A minibinder against a DUF892 family protein

The starting design is an 82-residue helical minibinder that lays its first helix against a DUF892 family protein from Pseudomonadota. All structures and binding outcomes here are computational predictions, and none has been measured by experiment.

Target sequence: MIEPKLDPEVIHTQVDLLAAAIHIDRYVIDAMDRLEEEFAEIHSLTMQTFKQLSRNKHDLNDKVTSSKVVPGEDVKCNLEKITQYNEQMEKVANSPKERLQRLCACCDRSFAFYGNIIKSTDDEATKLAAQGLASDALDRIGILRQALGNECGCDNLDS

Starting binder: MSEEEKEEKKEKARRLAVYVEMMIQDVRNGEIPDLSVMEDVKELASLAGEIIKEVRELNKSPEEKKKILIEKLRELKERVKQ

Here is the predicted structure of the unmutated complex.
């Protein structure tokens, strides 16, 4: 019903932030795998875009599999709510375009989350990590919007 | 220019683009951008402040001002990327 949001208040340390990021990245990787299988026709039209996403997916997967970061209980609980919502919406969304839009929206929420951490944290290491994660999310949003061939339902304003 | 200087400029440009995108999201949510978060990049905060002031003073509807402001901030984002 109501889309759950990542709560910046559960992030106290850089470890909490990285754990949240890894969880988000796992969802992004799984969603990209499904899109690659479903967008073969579109894939031929945006080959460079999907090559960029595939490389980013590979880099994300390497980072995630090499990490042994364990989130705190508050972070884990919040992430489980997001996971349950995403799994339920996966059963509802049947078109590849809807799945691409949902992935883009997930990345938008991730960017907003990292932006809130940048605004609120008093720890420099956490702030620097959030800036890097926000930048990565912004790059991914740009690539996904090109794959959608639009401006998220309005104008062609994201150049 | 050295390779280190090129890499530093790229990282700064990416950081500035994050700040501008944060402002765009504030505007989309109907909020006034919080420029105090950019105290370490005073030139960007000054440029953004001028853009916000110019759009506020236009004789147009709030909805038109919102669209114009988002457009101008997107231009700023591309400008900081070089």
């Amino acid at each position: 019903m109501i889309e759950p949001k990542l709560d910046p208040e559960v992030i106290h340390t850089q470890v909490d932030l990285l754990a949240a990021a890894i969880h988000i990245d796992r969802y992004v990787i799984d969603a990209m795998d499904r899109l690659e299988e479903e967008f073969a026709e579109i894939h031929s039209l945006t080959m460079q875009t999907f090559k960029q996403l595939s490389r980013n997916k590979h880099d994300l997967n390497d980072k995630v599999t090499s990490s042994k970061v364990v989130p705190g209980e508050d972070v884990k609980c919040n992430l489980e709510k997001i996971t349950q919502y995403n799994e339920q919406m996966e059963k509802v969304a049947n078109s590849p375009k809807e799945r691409l839009q949902r992935l883009c929206a997930c990345c938008d929420r991730s960017f907003a989350f990292y932006g809130n951490i940048i605004k609120s944290t008093d720890d420099e290491a956490t702030k620097l990590a959030a800036q890097g994660l926000a930048s990565d999310a912004l790059d991914r949003i740009g690539i996904l919007r090109q794959a959608l061939g639009n401006e998220c339902g309005c104008d062609n304003l994201d150049s | 220019m050295s390779e280190e200087e090129k890499e530093e400029k790229k990282e700064k440009a990416r950081r500035l683009a994050v700040y501008v995108e944060m402002m765009i999201q504030d505007v989309r949510n109907g909020e006034i951008p919080d420029l105090s978060v950019m105290e370490d990049v005073k030139e960007l905060a000054s440029l953004a402040g001028e853009i916000i002031k110019e759009v506020r003073e236009l004789n147009k509807s709030p909805e038109e001002k919102k669209k114009i402001l988002i457009e101008k901030l997107r231009e700023l984002k591309e400008r900081v990327k070089q």

The binder's Val18, Glu21, Met22 and Gln25 gather around the target's Phe111. On either side, binder Arg14 pairs with target Asp136 and Asp139, and binder Asp26 with target Lys119. The starting design is the current lead until a variant outranks it.

Q: Binder Met22, in the first helix, rests against target Phe111, Gly115, Ile118 and Lys119. What does Met22Ile do?

A: The ranking hardly moves, and methionine stays. Isoleucine reaches the same residues, so either hydrophobic side chain seems able to cover this patch.

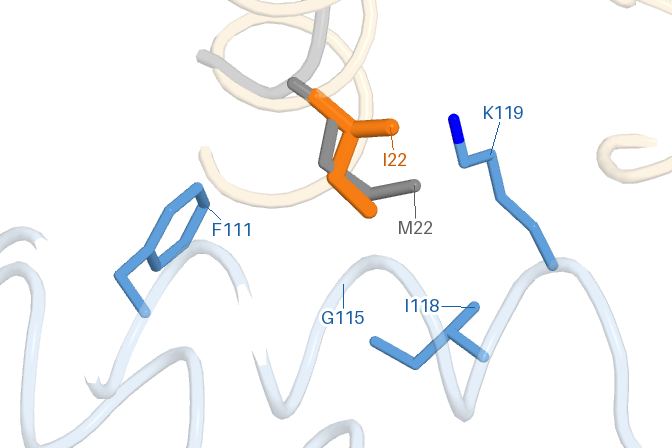
Met22Ile beside target Phe111, Gly115, Ile118 and Lys119, with the old side chain gray, the new one orange and target residues blue. Each close-up shows one of several predicted models, with close polar atoms joined by dashes; some don't hold up in repeat predictions, and the text doesn't count them.

Q: Binder Arg15, also in the first helix, lies against target Gln131. How does the charge reversal Arg15Glu fare?

A: Predicted affinity is about the same, so the mutation is dropped. Glutamate also touches Gln131, a neutral partner that probably cares little about charge.

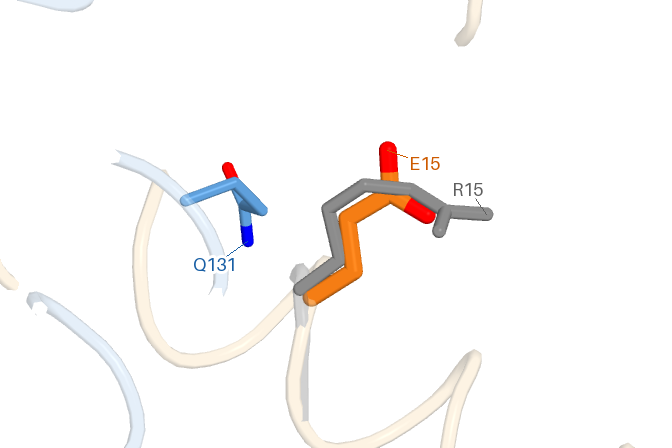
Arg15Glu with target Gln131.

Q: Ala17 in the binder's first helix only grazes target Leu138. What follows from Ala17Tyr?

A: The variant ranks level with the current lead and is set aside. The ring does settle against Leu138, but added contact need not bring a predicted gain.

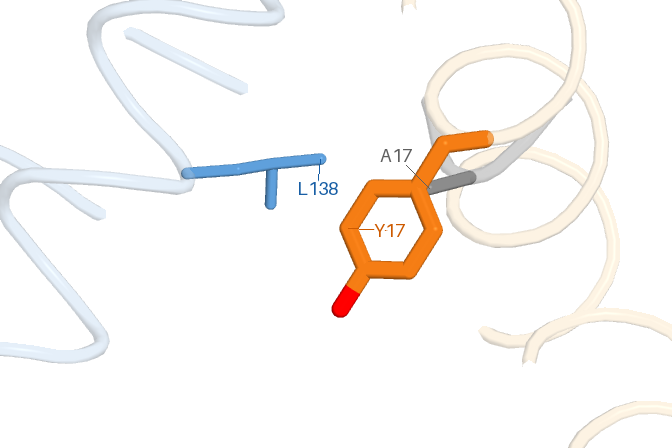
Ala17Tyr with target Leu138.

Q: Binder Tyr19 hydrogen-bonds to target Gln131, while Arg74, in the binder's third helix, touches target Leu157. What happens with Tyr19Thr and Arg74Ile together?

A: The modelled interface is no better or worse, and neither mutation is kept. Both new residues lack a lasting target contact, suggesting that the original interactions are dispensable here.

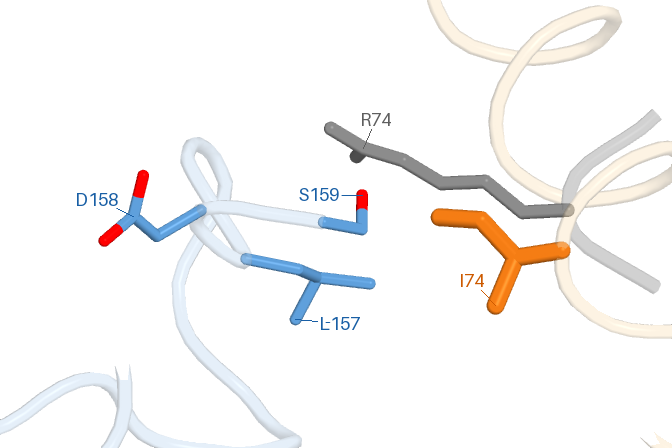
Arg74Ile with target Leu157, Asp158 and Ser159.

Q: Binder Arg14, in the first helix, hydrogen-bonds to target Ser135 and forms salt bridges with Asp136 and Asp139. What is the effect of Arg14Ile?

A: Predicted affinity falls, and arginine is retained. Isoleucine merely brushes Ser135. Short and uncharged, it cannot pair with the aspartates, which likely explains the loss.

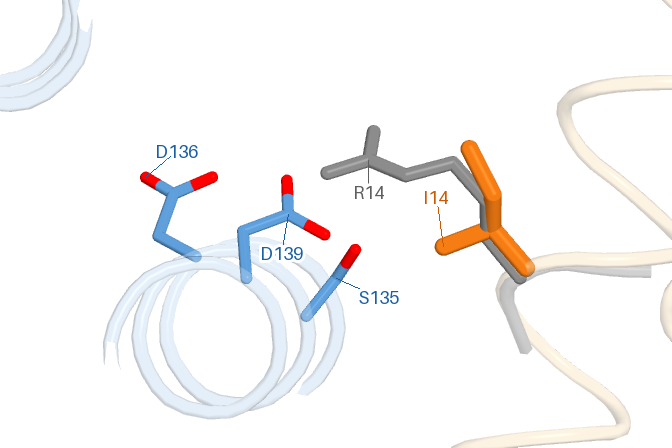
Arg14Ile with target Ser135, Asp136 and Asp139.

Q: Val37, in a binder loop, sits against target Lys119. How does Val37Lys compare?

A: It ranks better and becomes the current lead. The lysine itself only skims target Lys119 and Lys127, but binder Asp40 gains a salt bridge to Lys127, and binder Tyr19 now meets target Ile118. Any benefit is probably indirect, since lysine has no obvious attraction to other lysines.

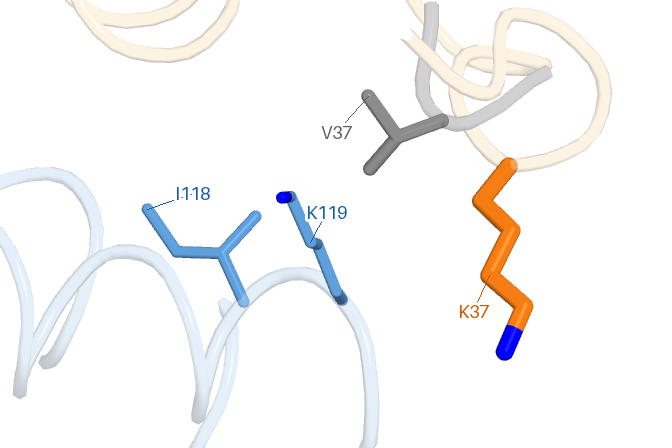
Val37Lys with target Ile118 and Lys119.

Q: Ile70, in the binder's third helix, has no consistent contact with the target. What comes of Ile70Asn?

A: The ranking is essentially unchanged, and isoleucine stays. Asparagine finds no regular partner either, as fits a position outside the interface.

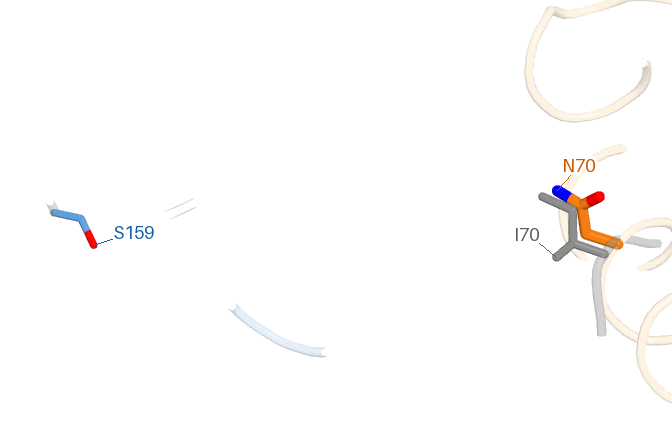
Ile70Asn with target Ser159.

Q: In the current lead, binder Arg74 touches target Ser159 and hydrogen-bonds to its backbone. What does Arg74Lys do?

A: The two designs are comparable by the score, so the current lead stands. Lysine gives up that bond and just grazes target Asp155. This contact with the target's tail appears to contribute little.

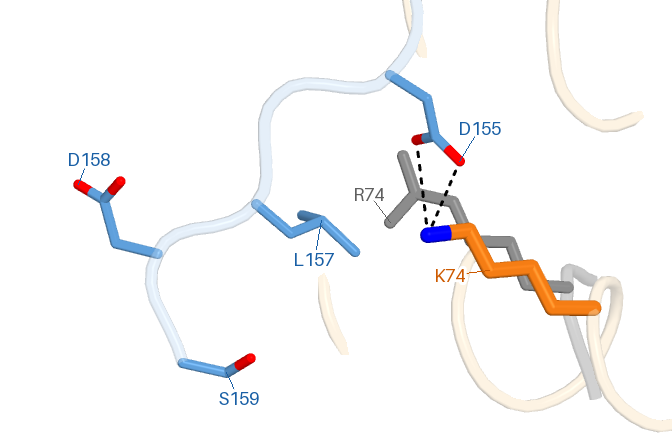
Arg74Lys with target Asp155, Leu157, Asp158 and Ser159.

Q: Binder Glu21, in the first helix, lies against target Phe111 and Leu138. What is the result of Glu21Tyr?

A: The modelled interface improves, and Tyr21 joins Lys37 in the current lead. Tyrosine keeps both contacts and adds a hydrogen bond to target Asp108, while binder Gln25 gains one to that residue's backbone. An aromatic ring plausibly suits these hydrophobic neighbors better than a carboxylate, and its hydroxyl can donate a bond to the aspartate.

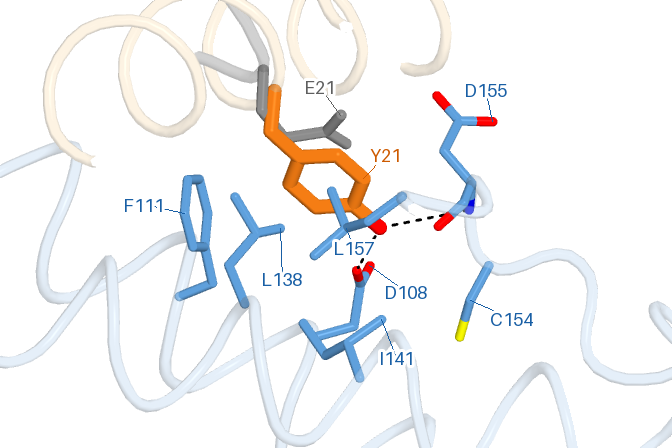
Glu21Tyr with target Asp108, Phe111, Leu138 and Ile141.

Q: Binder Tyr21 now touches target Phe111 and Leu138 and bonds to Asp108. How does Tyr21Leu fare?

A: Predicted affinity falls sharply, so tyrosine remains. Leucine still meets Phe111 and Leu138, but Tyr21's bond to Asp108 and Gln25's bond to its backbone both disappear. Binder Glu78 also comes near the like-charged target Asp158. Hydrophobic contact alone seems insufficient here.

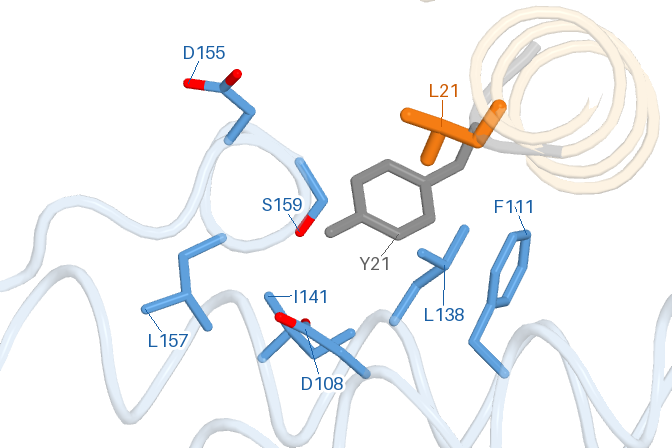
Tyr21Leu with target Asp108, Phe111, Leu138 and Ile141.

Q: Binder Lys37 lightly touches target Lys119, and Glu78, in the binder's third helix, has no stable target contact. What happens when the reversion Lys37Val is combined with Glu78Gly?

A: The pair ranks about the same and is not adopted. Valine again rests on Lys119, glycine makes no lasting contact, and the interactions gained earlier by binder Tyr19 and Asp40 vanish. The contacts do not explain why this costs so little, and the second mutation prevents a clean reading of Lys37.

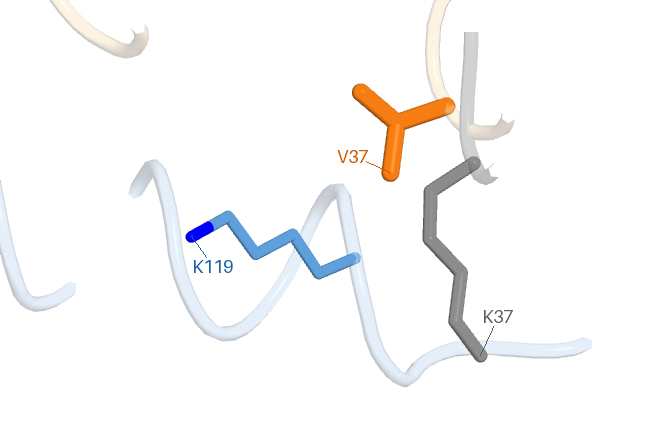
Lys37Val with target Lys119.

Q: Binder Arg14 still engages target Ser135, Asp136 and Asp139. What does Arg14Tyr do?

A: The variant is far inferior by the score and is discarded. Tyrosine scarcely reaches Ser135 and forms no salt bridge. With isoleucine also ranking worse, the site appears to need a long, positively charged side chain rather than bulk.

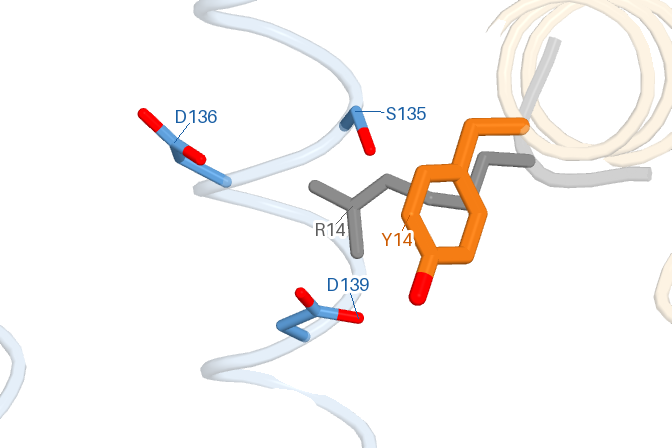
Arg14Tyr with target Ser135, Asp136 and Asp139.

Q: Asp26, in the binder's first helix, forms a salt bridge with target Lys119. What follows from Asp26Tyr?

A: The modelled interface deteriorates greatly, and aspartate stays. Tyrosine lies against Lys119 but offers no opposite charge. Binder Met22 loses touch with Lys119, Gln25 loses its bond to the target Asp108 backbone, and Asp40 its bridge to target Lys127. The charge pair may help hold the surrounding contacts in place.

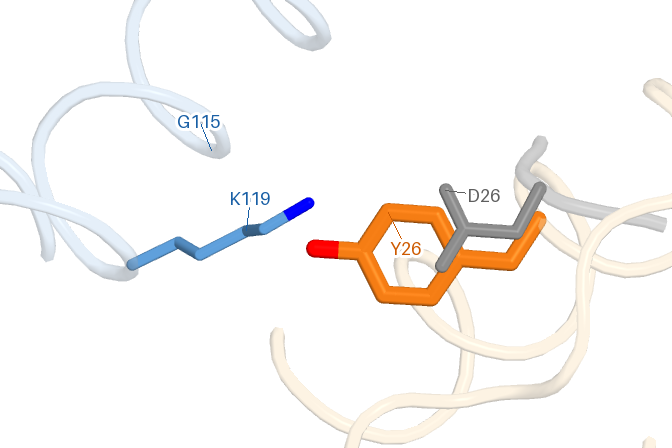
Asp26Tyr with target Gly115 and Lys119.

Q: Neither Leu16, in the binder's first helix, nor Lys77, in its third, makes sustained contact with the target. How do Leu16Glu and Lys77Leu fare together?

A: Predicted affinity rises, and both enter the current lead. Glu16 has no regular target partner, and Leu77 only brushes target Leu138. Elsewhere, binder Arg28 gains a salt bridge to target Asp108, while binder Asp40 loses its bridge to Lys127. A subtle shift in how the helices sit could be responsible, but neither mutation can be credited alone.

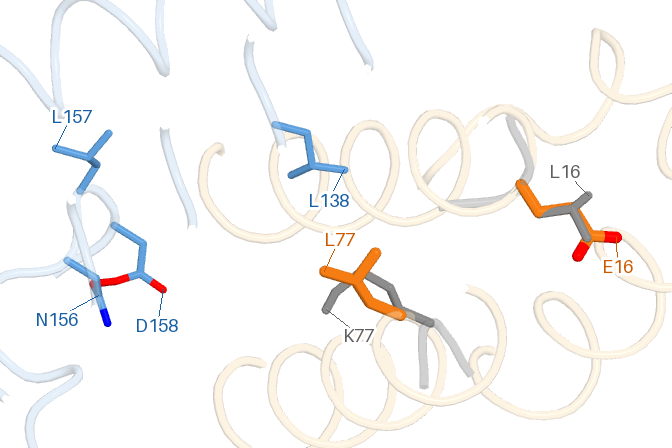
Lys77Leu and Leu16Glu, with target Leu138, Asn156, Leu157 and Asp158.

Q: In the current lead, binder Tyr21 bonds to target Asp108 and touches Phe111, Leu138 and Ile141. What is the effect of Tyr21Ile?

A: It ranks much worse, and tyrosine is kept. Isoleucine holds on to Phe111 and Leu138 and meets Leu157, but loses Ile141 and the Asp108 bond. Binder Gln25 also loses its bonds to Asp108 and its contact with target Ala112. As with leucine, the missing reach and hydroxyl are the likely cause.

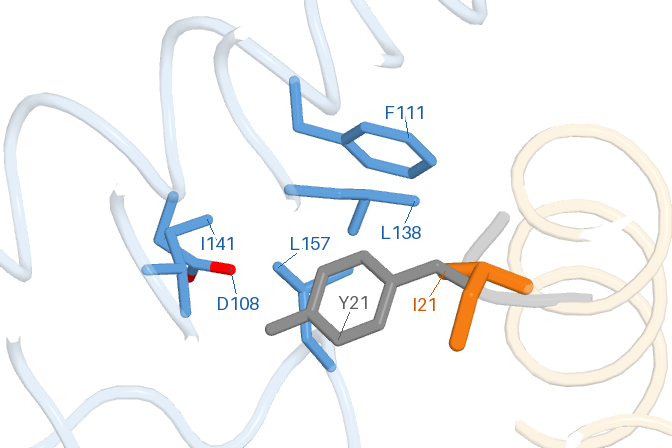
Tyr21Ile with target Asp108, Phe111, Leu138, Ile141 and Leu157.

Q: Binder Val18, in the first helix, nestles against target Phe111, Ala134 and Ser135. What does Val18Leu do?

A: Predicted affinity drops steeply, so valine stays. Leucine keeps Phe111 and Ala134 but trades Ser135 for Gln131. Binder Tyr21 loses hold of target Asp108 and Ile141, and Gln25 of the Asp108 backbone. The larger side chain probably displaces the helix in a tight spot.

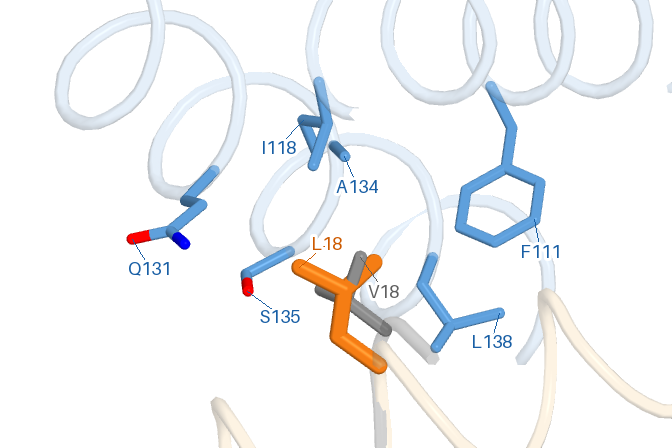
Val18Leu with target Phe111, Gln131, Ala134 and Ser135.

Q: Binder Val18 touches target Phe111, Ala134 and Ser135, while binder Met22 spans Phe111, Gly115, Ile118 and Lys119. What comes of Val18Ile with Met22Val?

A: The modelled interface deteriorates severely, and both mutations are rejected. Ile18 adds contact with target Leu138, but Val22 no longer reaches Ile118 or Lys119. Binder Tyr21 and Gln25 lose the same contacts as with Val18Leu, and new bonds from binder Tyr19 and Arg28 evidently do not compensate. Crowding at position 18, short reach at 22, or both could be to blame.

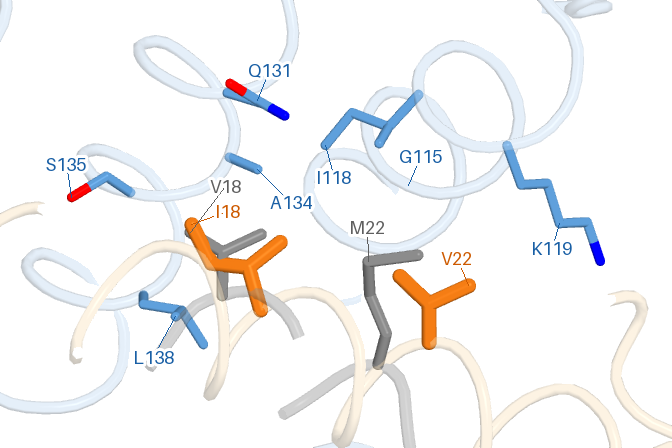
Val18Ile and Met22Val with target Gly115, Ile118, Lys119, Ala134, Ser135 and Leu138.

The best design overall carries Leu16Glu, Glu21Tyr, Val37Lys and Lys77Leu. It ranks far better than the start, and its interface is predicted with confidence.

Final binder: MSEEEKEEKKEKARREAVYVYMMIQDVRNGEIPDLSKMEDVKELASLAGEIIKEVRELNKSPEEKKKILIEKLRELLERVKQ

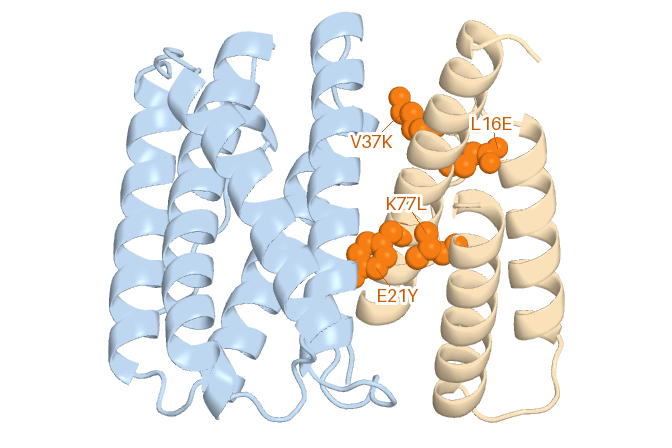
The whole final complex, with the target pale blue, the binder pale orange and side chains that differ from the start as orange spheres.

The predictions favor a binder whose first helix fits closely around target Phe111. Binder position 18 does best with the compact valine, and position 22 with a hydrophobic side chain that reaches target Ile118, as methionine and isoleucine do. Position 21 favors tyrosine, whose ring covers target Phe111, Leu138 and Ile141 while its hydroxyl bonds to Asp108. Binder Gln25 and Arg28 also engage Asp108, though neither was mutated.

Complementary charges flank this center: arginine at binder position 14 for target Asp136 and Asp139, and aspartate at 26 for target Lys119. Positions 15, 17, 19, 70 and 74 tolerate the changes tried, and the gains involving 16, 37 and 77 have no clear direct explanation. The models argue against removing either flanking charge, enlarging Val18, or replacing Tyr21 with an aliphatic residue, even when the replacement still touches the target.